# Side-chain changes in an antibody against a winged helix protein

The target was a winged helix DNA-binding domain-containing protein from Microbacterium: MSESGSRPHPRTRLDDNFASPIRFSLLASLGDGVELDFAALREILQCGDSPLSKAISHLQAAEYVVARKGSLGNRPRTWVHSTAAGRAAFAGHLQALREIVALGGGPSL

The starting antibody Fv, numbered sequentially along each chain, was: VH: EVQLQESGPSLVKPSQTLSLTCSVTGVSVTSDSWNWIRKFPGNKFEYMGYIANNGEIYYNPSLKSRISFTRDTSKNQFYLKLNSVTTEDTATYYCAINGYDIWGAGTTVTVSS VL: DVVMTQSPVSLPVSLGDQASISCRSSQSLSIMGVDLVVHWFLQKPGQSPKLLIYKVSNRFSGVPDRFSGSGSGTDFTFKISRVEAEDLGVYFCFQYMKLPHTFGGGTKLEIK

Computed backbone of the complex, before any changes:
Amino acid sequence: MSESGSRPHPRTRLDDNFASPIRFSLLASLGDGVELDFAALREILQCGDSPLSKAISHLQAAEYVVARKGSLGNRPRTWVHSTAAGRAAFAGHLQALREIVALGGGPSL
Amino acid sequence: EVQLQESGPSLVKPSQTLSLTCSVTGVSVTSDSWNWIRKFPGNKFEYMGYIANNGEIYYNPSLKSRISFTRDTSKNQFYLKLNSVTTEDTATYYCAINGYDIWGAGTTVTVSS
Amino acid sequence: DVVMTQSPVSLPVSLGDQASISCRSSQSLSIMGVDLVVHWFLQKPGQSPKLLIYKVSNRFSGVPDRFSGSGSGTDFTFKISRVEAEDLGVYFCFQYMKLPHTFGGGTKLEIK
């Protein structure tokens, strides 16, 4: 556990799972209890099918979201919601970002 | 064509466990997600939860200590168990597909001594 | 839980009248201006609910064009342009953006 001996820079608490703007925005859209289908998420995030699908798969592999299938009419759809672990990780990521900005003497976020 | 049908007892005594079955035809129970909903006297609906295609389960927190869902893929059915029932559990119970465009006919369950 | 407050509770009409039913949610059901997650159902006596309007404003298959839905944020409206006898029953709004999914208290549409 021996590193520089001072407190680590808050960037060391940033979570690489949120390094993508789409992944960051995807988790931000999925508050506690919120579940949205793929089409809704595409509209909200204003992104293409492939980037959204990759973002969902990435966050699901990290266990930050769950994707499940459900249909309306004869069309299957994918539904996505965040996990408690994903929401906690996102809150920690946001806190690290705030601390980085505060160290630079910039405006508070 | 997808169809749902609820079955189970119409009368259950207080403190017992209510067990209901939803039988699915026209699609595999593992290819969609499935809801349980109940309607109390007086037009009040309560969403009870779902069992998803991948086996994930959600329970309404109001029922979480008393409710469980399972499914049987070989019979193409999914199930509700509600423990420790009281007269306040008297309702019509429905199963519905994820999109809520297909419902079972409903089964009325009365809880009384 | 998201509370869906529906009004009126009872709506007496004459055949051919317009009918308008309001549903207000306790939380916004819009994200980035996208309103996605409100359905409207009709339940007739002895029947299961029938989906009429999905995703705020889309008529489900087979639903006549006299039925319409609209709204955003916290305020949602269901309208029938000319009420017919087959339209009588109890109408429910329903949100499925946030778990647990929740229903309005119902509006009974009945003939004067």
């Amino acid at each position: 556990m021996s590193e520089s001996g001072s407190r680590p820079h808050p960037r060391t608490r940033l979570d690489d799972n949120f390094a993508s703007p789409i992944r960051f925005s995807l988790l931000a859209s999925l508050g506690d209890g919120v579940e949205l289908d793929f089409a809704a998420l595409r509209e909200i995030l204003q992104c293409g099918d492939s980037p959204l699908s990759k973002a969902i798969s990435h966050l699901q592999a990290a266990e930050y979201v769950v994707a499940r299938k459900g249909s309306l009419g004869n069309r299957p759809r994918t539904w996505v919601h965040s996990t408690a672990a994903g929401r906690a990780a996102f809150a920690g990521h946001l806190q690290a970002l705030r601390e980085i900005v505060a160290l630079g003497g910039g405006p508070s976020l | 064509e997808v169809q749902l049908q609820e079955s189970g007892p119409s009368l259950v005594k207080p403190s017992q466990t209510l067990s209901l079955t939803c039988s699915v035809t026209g699609v595999s129970v593992t290819s969609d997600s499935w809801n349980w909903i109940r309607k109390f006297p007086g037009n009040k609906f309560e969403y009870m939860g779902y069992i998803a295609n991948n086996g994930e389960i959600y329970y309404n927190p109001s029922l979480k200590s008393r409710i469980s869902f399972t499914r049987d893929t070989s019979k193409n059915q999914f199930y509700l168990k509600l423990n420790s029932v009281t007269t306040e559990d008297t309702a019509t119970y429905y199963c519905a597909i994820n999109g809520y465009d297909i419902w079972g006919a409903g089964t009325t369950v009365t809880v009384s001594s | 839980d998201v509370v869906m407050t529906q009004s009126p509770v009872s709506l007496p009409v004459s055949l051919g009248d317009q009918a308008s039913i309001s549903c207000r949610s306790s939380q916004s059901l819009s994200i980035m201006g996208v309103d996605l997650v409100v359905h409207w159902f009709l339940q007739k006596p002895g029947q299961s609910p029938k989906l009429l309007i999905y995703k705020v404003s889309n008529r489900f298959s087979g639903v006549p064009d006299r039925f319409s839905g609209s709204g955003s944020g916290t305020d949602f409206t269901f309208k029938i342009s000319r009420v017919e006898a087959e339209d009588l029953g109890v109408y429910f709004c329903f949100q499925y953006m946030k778990l647990p999914h929740t229903f309005g208290g119902g509006t009974k549409l009945e003939i004067k």

All structures and binding outcomes described here were computed rather than measured.

## Variant 1: heavy S33R, light F60L

Heavy S33, in CDR-H1, hydrogen-bonded to target R68 and the K69 backbone, while light F60 touched target G73. The changes yielded a binder predicted to grip less firmly than the starting design. The arginine reached toward target G33, E35 and H81, the K69 bonds vanished and the binder shifted. The leucine still met G73, so a long side chain crowding the target strand seemed the likelier cause.

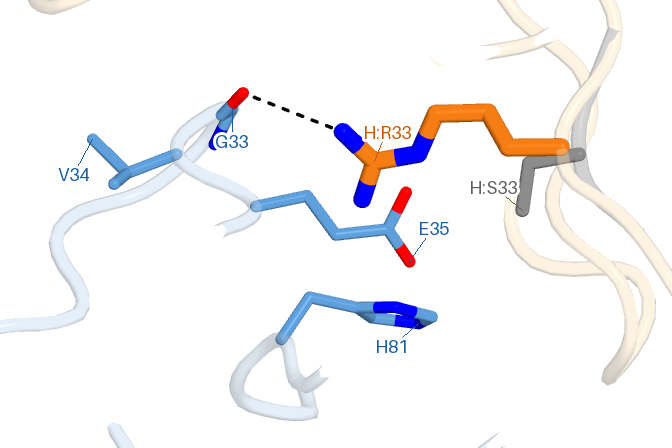
Heavy S33R near target G33, E35 and H81, with the old binder overlaid on the new pose (old side chain gray, new orange, target blue). Only one of the repeated predictions is pictured each time, with dashes for its possible hydrogen bonds; only those that persist from model to model count as bonds in the text.

## Variant 2: heavy N98Q, light V34N

Heavy N98, in CDR-H3, bonded to target R68 and lay against G70; light V34 rested on target E43 and I44. The prediction was no gain and no loss, so neither change was kept. Both replacements preserved these contacts, and the glutamine also reached target W79. Retaining an amide probably let heavy position 98 keep its role.

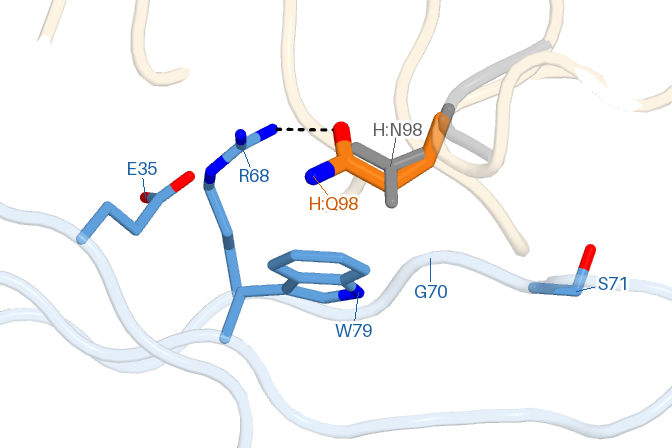
Heavy N98Q among target R68, G70, S71 and W79.

## Variant 3: light M32F, light L99V

Light M32 lay against target helix residue I44, and light L99 shared a backbone hydrogen bond with target G33. There was reason to expect stronger binding from this pair, and it became the working design. The phenylalanine stayed on I44, while the valine kept the bond and also nestled against G33. A rigid nonpolar ring or a compact branched side chain could each have improved the fit.

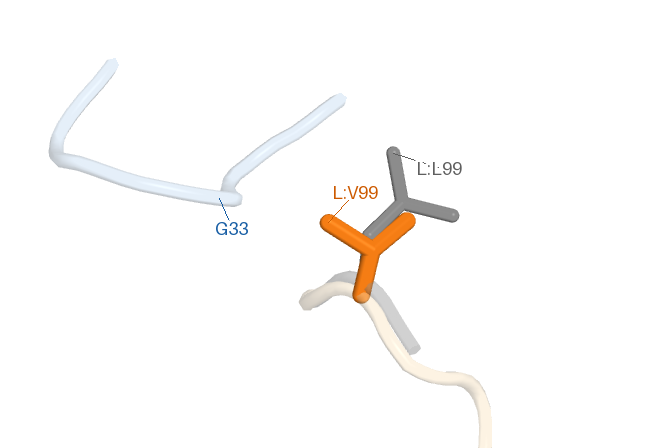
Light L99V beside target G33.

## Variant 4: heavy Y50D, heavy A52W

Heavy Y50 and A52, in CDR-H2, both leaned on target R68. Replacing them pushed predicted binding sharply downward. The aspartate scarcely reached R68 despite its complementary charge. The tryptophan met R68 and target H81, but heavy E56 lost its bond to H81. Removing one ring and inserting a larger one nearby probably spoiled the fit around the arginine.

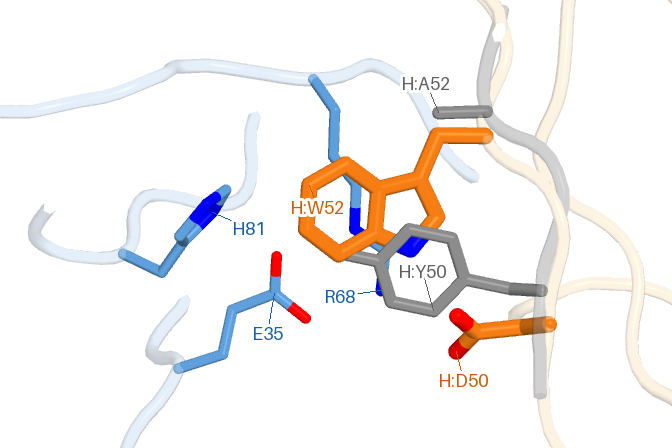
Heavy Y50D and A52W near target E35, R68 and H81.

## Variant 5: heavy D32Q, light D35I

Heavy D32 touched target G70 and hydrogen-bonded to S71; light D35 had no lasting target contact. The model suggested higher affinity than before, and both changes entered the working design. The glutamine kept only the G70 contact, the isoleucine found no steady partner, and heavy N98 replaced heavy G99 in bonding to the S71 backbone. These contacts offered no clear explanation, though shedding negative charge may have helped near the target's acidic E35, D37 and E43.

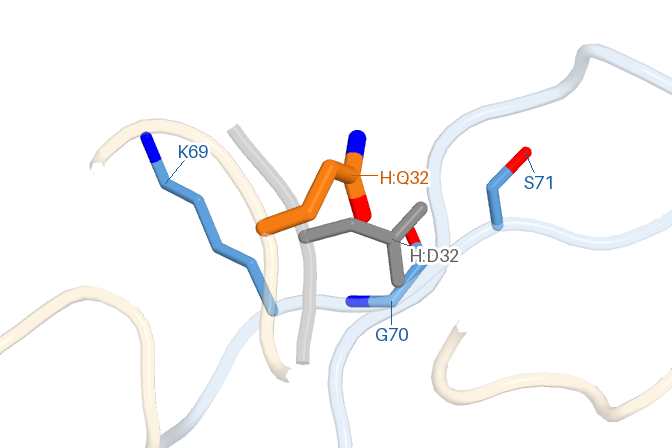
Heavy D32Q beside target K69, G70 and S71.

## Variant 6: heavy S33N, heavy Y50H

Heavy S33 held the target K69 backbone, and heavy Y50 supported target R68. Following these changes, the modelled complex showed severely impaired binding. The asparagine bonded to target E35 and R68 instead of K69, the histidine moved to target G33, and the binder shifted. The new polar contacts apparently could not replace the original hold on the strand.

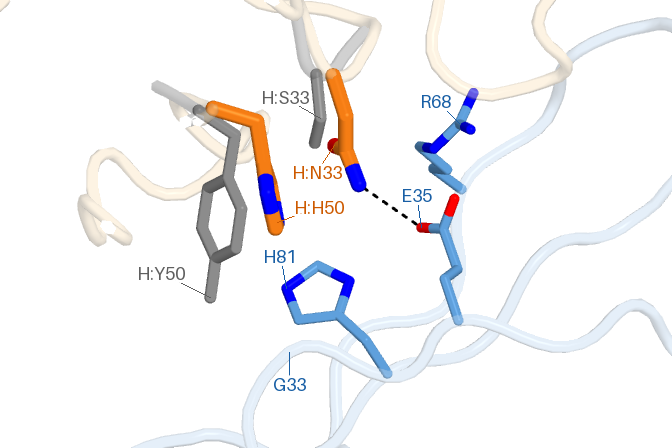
Heavy S33N and Y50H near target G33, E35, R68 and H81, with the old binder overlaid on the new pose.

## Variant 7: heavy N98Y, heavy D101L

Heavy N98 bonded to the backbone of target K69 and S71, and heavy D101 touched target L72 and bonded to the G73 backbone. The resulting binder was predicted to grip far less firmly. The tyrosine turned to target E35, R68 and W79, while the leucine only grazed L72 and G73. Both positions lost their backbone bonds, suggesting that this stretch favored polar partners over bulk.

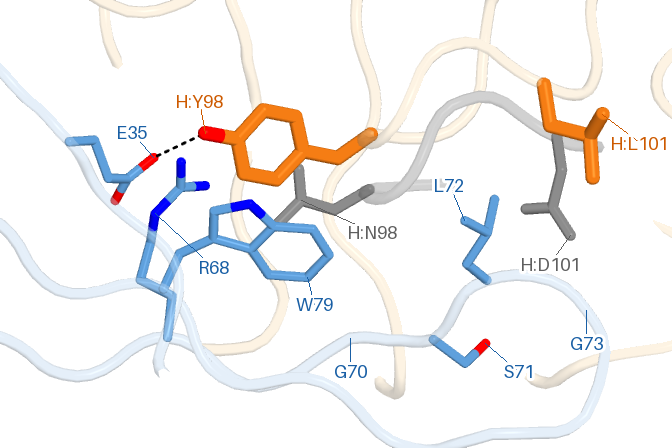
Heavy N98Y and D101L near target E35, R68, G70 to G73 and W79.

## Variant 8: heavy N53S, light V99L

Heavy N53 touched target K69 and bonded to its backbone, while light V99 fitted against target G33. This variant was dropped, with much worse predicted binding. The serine preserved the K69 contacts; the restored leucine kept its backbone bond but lost the close fit to G33. That pointed tentatively to light position 99, although so small a difference hardly explained so large a loss.

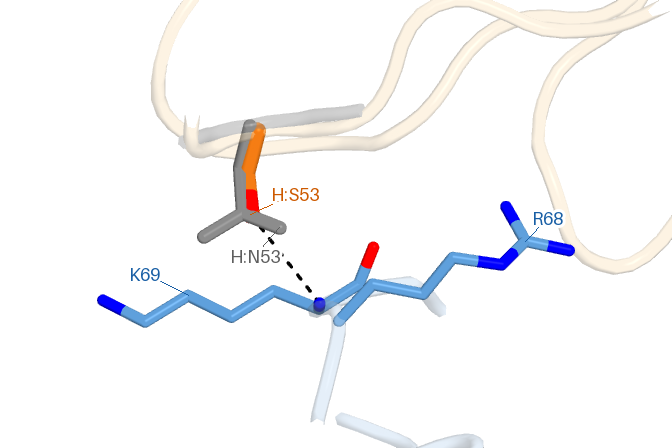
Heavy N53S beside target R68 and K69.

## Variant 9: heavy Q32N, light M97L

Heavy Q32 rested on target G70, and light M97 shared a backbone bond with target E35. Binding was expected to be neither stronger nor weaker, and the working design stood. The asparagine added a bond to target S71, and the leucine touched target V34 and L36. These conservative replacements preserved the existing contacts, and the extra ones brought no evident benefit.

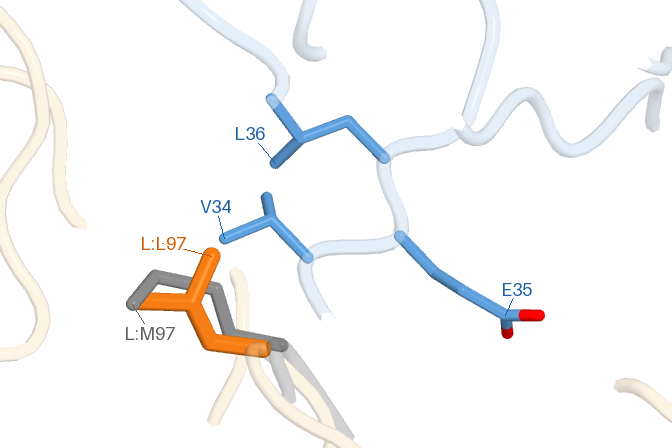
Light M97L beside target V34, E35 and L36.

## Variant 10: heavy G99A, light Y96V

Heavy G99 sat at the fringe of target S71, L72 and W79, and light Y96 brushed target E35 and W79. The pair drove predicted binding steeply downward. The alanine pressed on L72 and W79, the valine no longer reached W79, and heavy N98 lost its S71 backbone bond. CDR-H3 may have needed glycine's small size or flexibility, or the tyrosine may have braced the site.

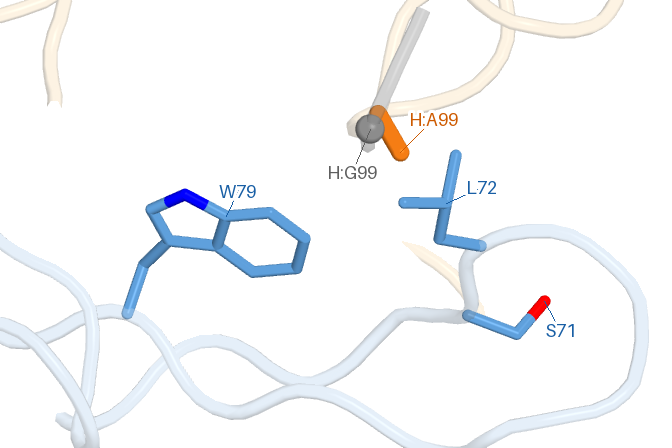
Heavy G99A near target S71, L72 and W79.

## Variant 11: heavy E56H, heavy N98K

Heavy E56 bonded to target H81, and heavy N98 lay along target K69 to S71 and against W79. The model suggested far lower affinity. It could not place the binder reliably, so no new contacts could be read. Removing an acid and adding a lysine near target R68 and K69 may have introduced repulsion.

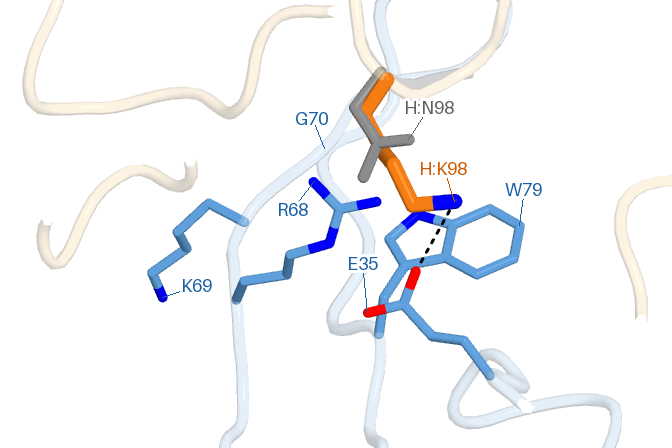
Heavy N98K near target E35, R68, K69, G70 and W79.

## Variant 12: light L36T, light V37L

In CDR-L1, light L36 touched target A40, and light V37 only skimmed target L36. After these changes the complex showed improved predicted binding, and both joined the working design. The threonine kept A40 and hydrogen-bonded to target D37, while the leucine extended to target D37 and W79. Heavy S33 and Y50 also gained bonds to target R68 and H81, respectively. A hydroxyl beside the acid and a longer nonpolar neighbor plausibly suited this mixed surface.

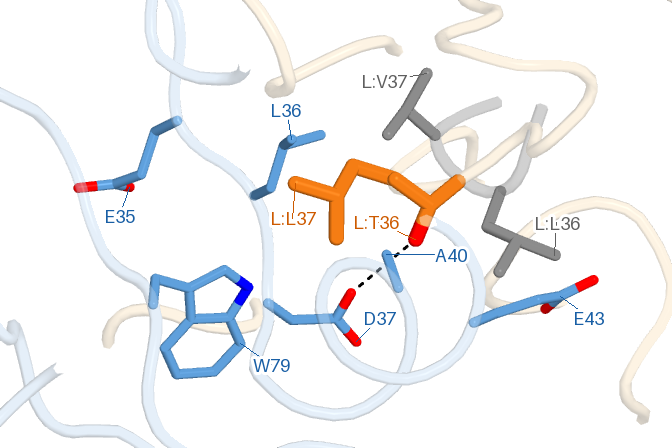
Light L36T and V37L near target L36, D37, A40 and W79.

## Variant 13: light L37H, light V99I

Light L37 lay against target D37 and W79, and light V99 against target G33. The changes gave a binder predicted to grip about as firmly, and were not retained. The histidine traded W79 for target L36 and a bond to the D37 backbone, perhaps an even exchange. The isoleucine, branched near the backbone like valine, preserved the fit to G33.

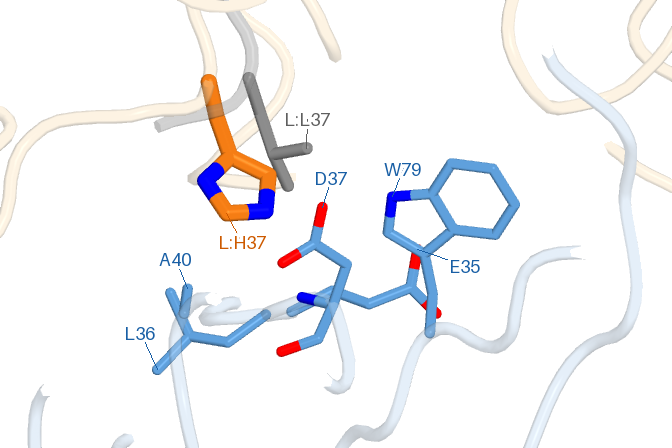
Light L37H near target L36, D37, A40 and W79.

## Variant 14: heavy Y50Q, light F32Y

Heavy Y50 supported target R68 and bonded to H81, while light F32 covered target I44. Predicted binding was much worse, and the variant was discarded. The new tyrosine still covered I44, but the glutamine held no stable contact and the binder shifted. As in variants 4 and 6, losing the heavy Y50 ring was a likely cause, though it was never changed alone.

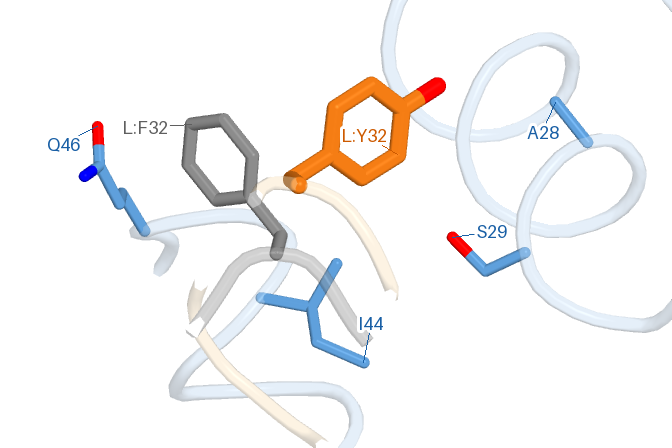
Light F32Y near target S29, I44 and Q46.

## Variant 15: heavy N53S, light L37F

Heavy N53 bonded to the backbone of target A67 and K69, and light L37 met target D37 and W79. There was reason to expect weaker binding. The serine lost the A67 bond, and the phenylalanine settled on target L36 and A40. Unlike leucine or histidine, it made no contact with D37, which may have mattered. The milder loss than in variant 8 cast further suspicion on that variant's light V99L.

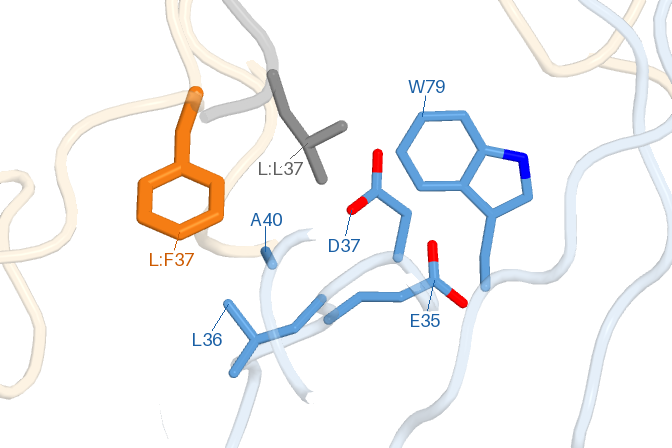
Light L37F near target L36, D37, A40 and W79.

## Variant 16: light I31M, light Y96H

Light I31 spanned target L36 and I44, and light Y96 rested on target W79. Together the changes sent predicted binding far downward. Both replacements touched the same partners, so the contacts did not explain the loss. A more flexible chain and a smaller ring may simply have fitted these nonpolar surfaces less closely.

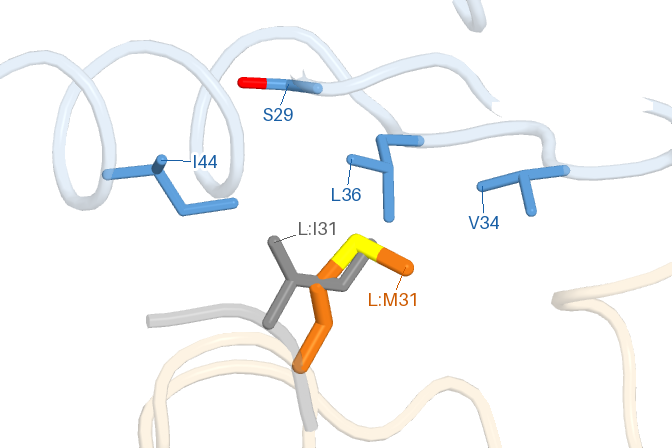
Light I31M near target V34, L36 and I44.

## Variant 17: heavy N54R, light L37F

Heavy N54 lay just within reach of target V66, while light L37 contacted target D37 and W79. The model put affinity lower than the working design's. The arginine merely brushed target Q60, and the phenylalanine again moved to target L36 and A40. Two similar losses sharing light L37F suggested that this ring suited the site poorly.

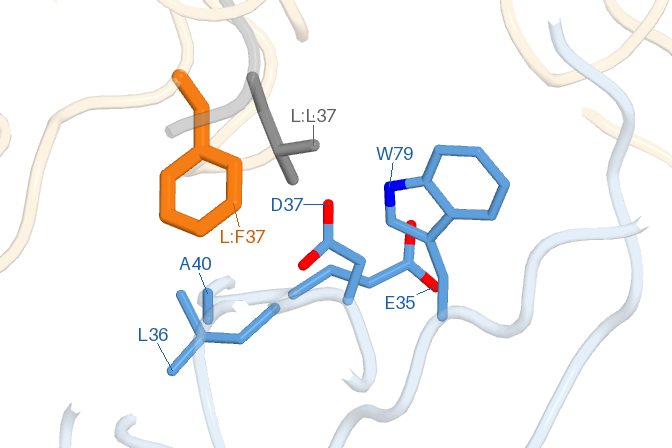
Light L37F among target E35, L36, D37, A40 and W79.

## Variant 18: heavy N98S, light V99A

Heavy N98 bonded to target R68 and the S71 backbone and touched W79; light V99 held target G33. With both shortened, the modelled complex showed greatly impaired binding. The serine bonded to target E35 and R68 but lost S71 and W79, the alanine lost the G33 backbone bond, and the binder shifted. The smaller residues probably failed to hold their loops in register.

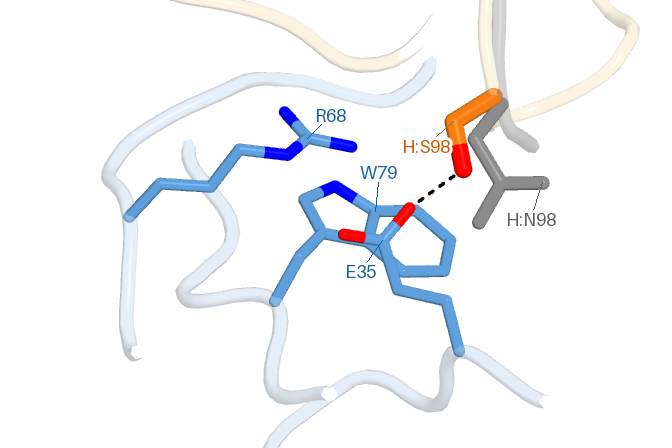
Heavy N98S near target E35, R68 and W79, with the old binder overlaid on the new pose.

## What the predictions favored

The best design was variant 12, carrying heavy D32Q and light M32F, D35I, L36T, V37L and L99V. It was predicted to bind far better than the starting design, with a confidently modelled interface.

Its sequence was: VH: EVQLQESGPSLVKPSQTLSLTCSVTGVSVTSQSWNWIRKFPGNKFEYMGYIANNGEIYYNPSLKSRISFTRDTSKNQFYLKLNSVTTEDTATYYCAINGYDIWGAGTTVTVSS VL: DVVMTQSPVSLPVSLGDQASISCRSSQSLSIFGVITLVHWFLQKPGQSPKLLIYKVSNRFSGVPDRFSGSGSGTDFTFKISRVEAEDLGVYFCFQYMKVPHTFGGGTKLEIK

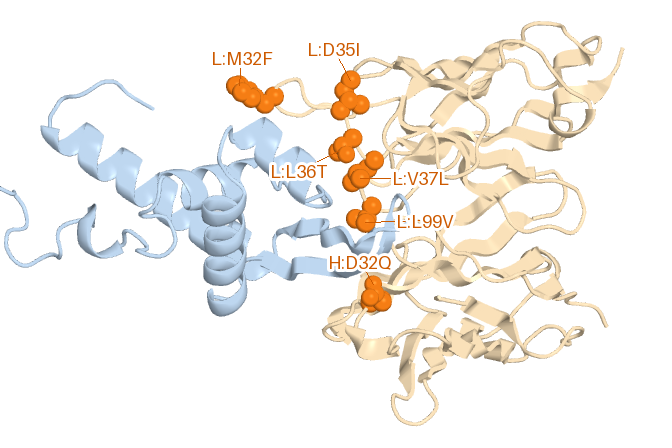
The final complex, with the target pale blue, the binder pale orange and the changed side chains as orange spheres.

Because changes came in pairs, preferences at single positions remained inferences. Along target R68 to G73, the predictions favored hydrogen bonds to the backbone from small polar residues: heavy S33, N53, N98 and D101. They also favored tyrosine at heavy 50 against R68, an acid at heavy 56 beside H81, and glycine at heavy 99. Neutral amides suited heavy 32 and 98.

On the light chain, the predictions favored nonpolar I31 and F32 over target I44, Y96 against target W79, and valine or isoleucine at 99 against target G33. Around target D37, which formed a salt bridge with light K55, they favored threonine at light 36 and leucine or histidine at light 37.

The changes to avoid were enlarging heavy S33, replacing either of those tyrosines, putting a non-amide at heavy 98, and placing phenylalanine at light 37 or leucine or alanine at light 99. New contacts did not make up for a disturbed hold on the target's backbone.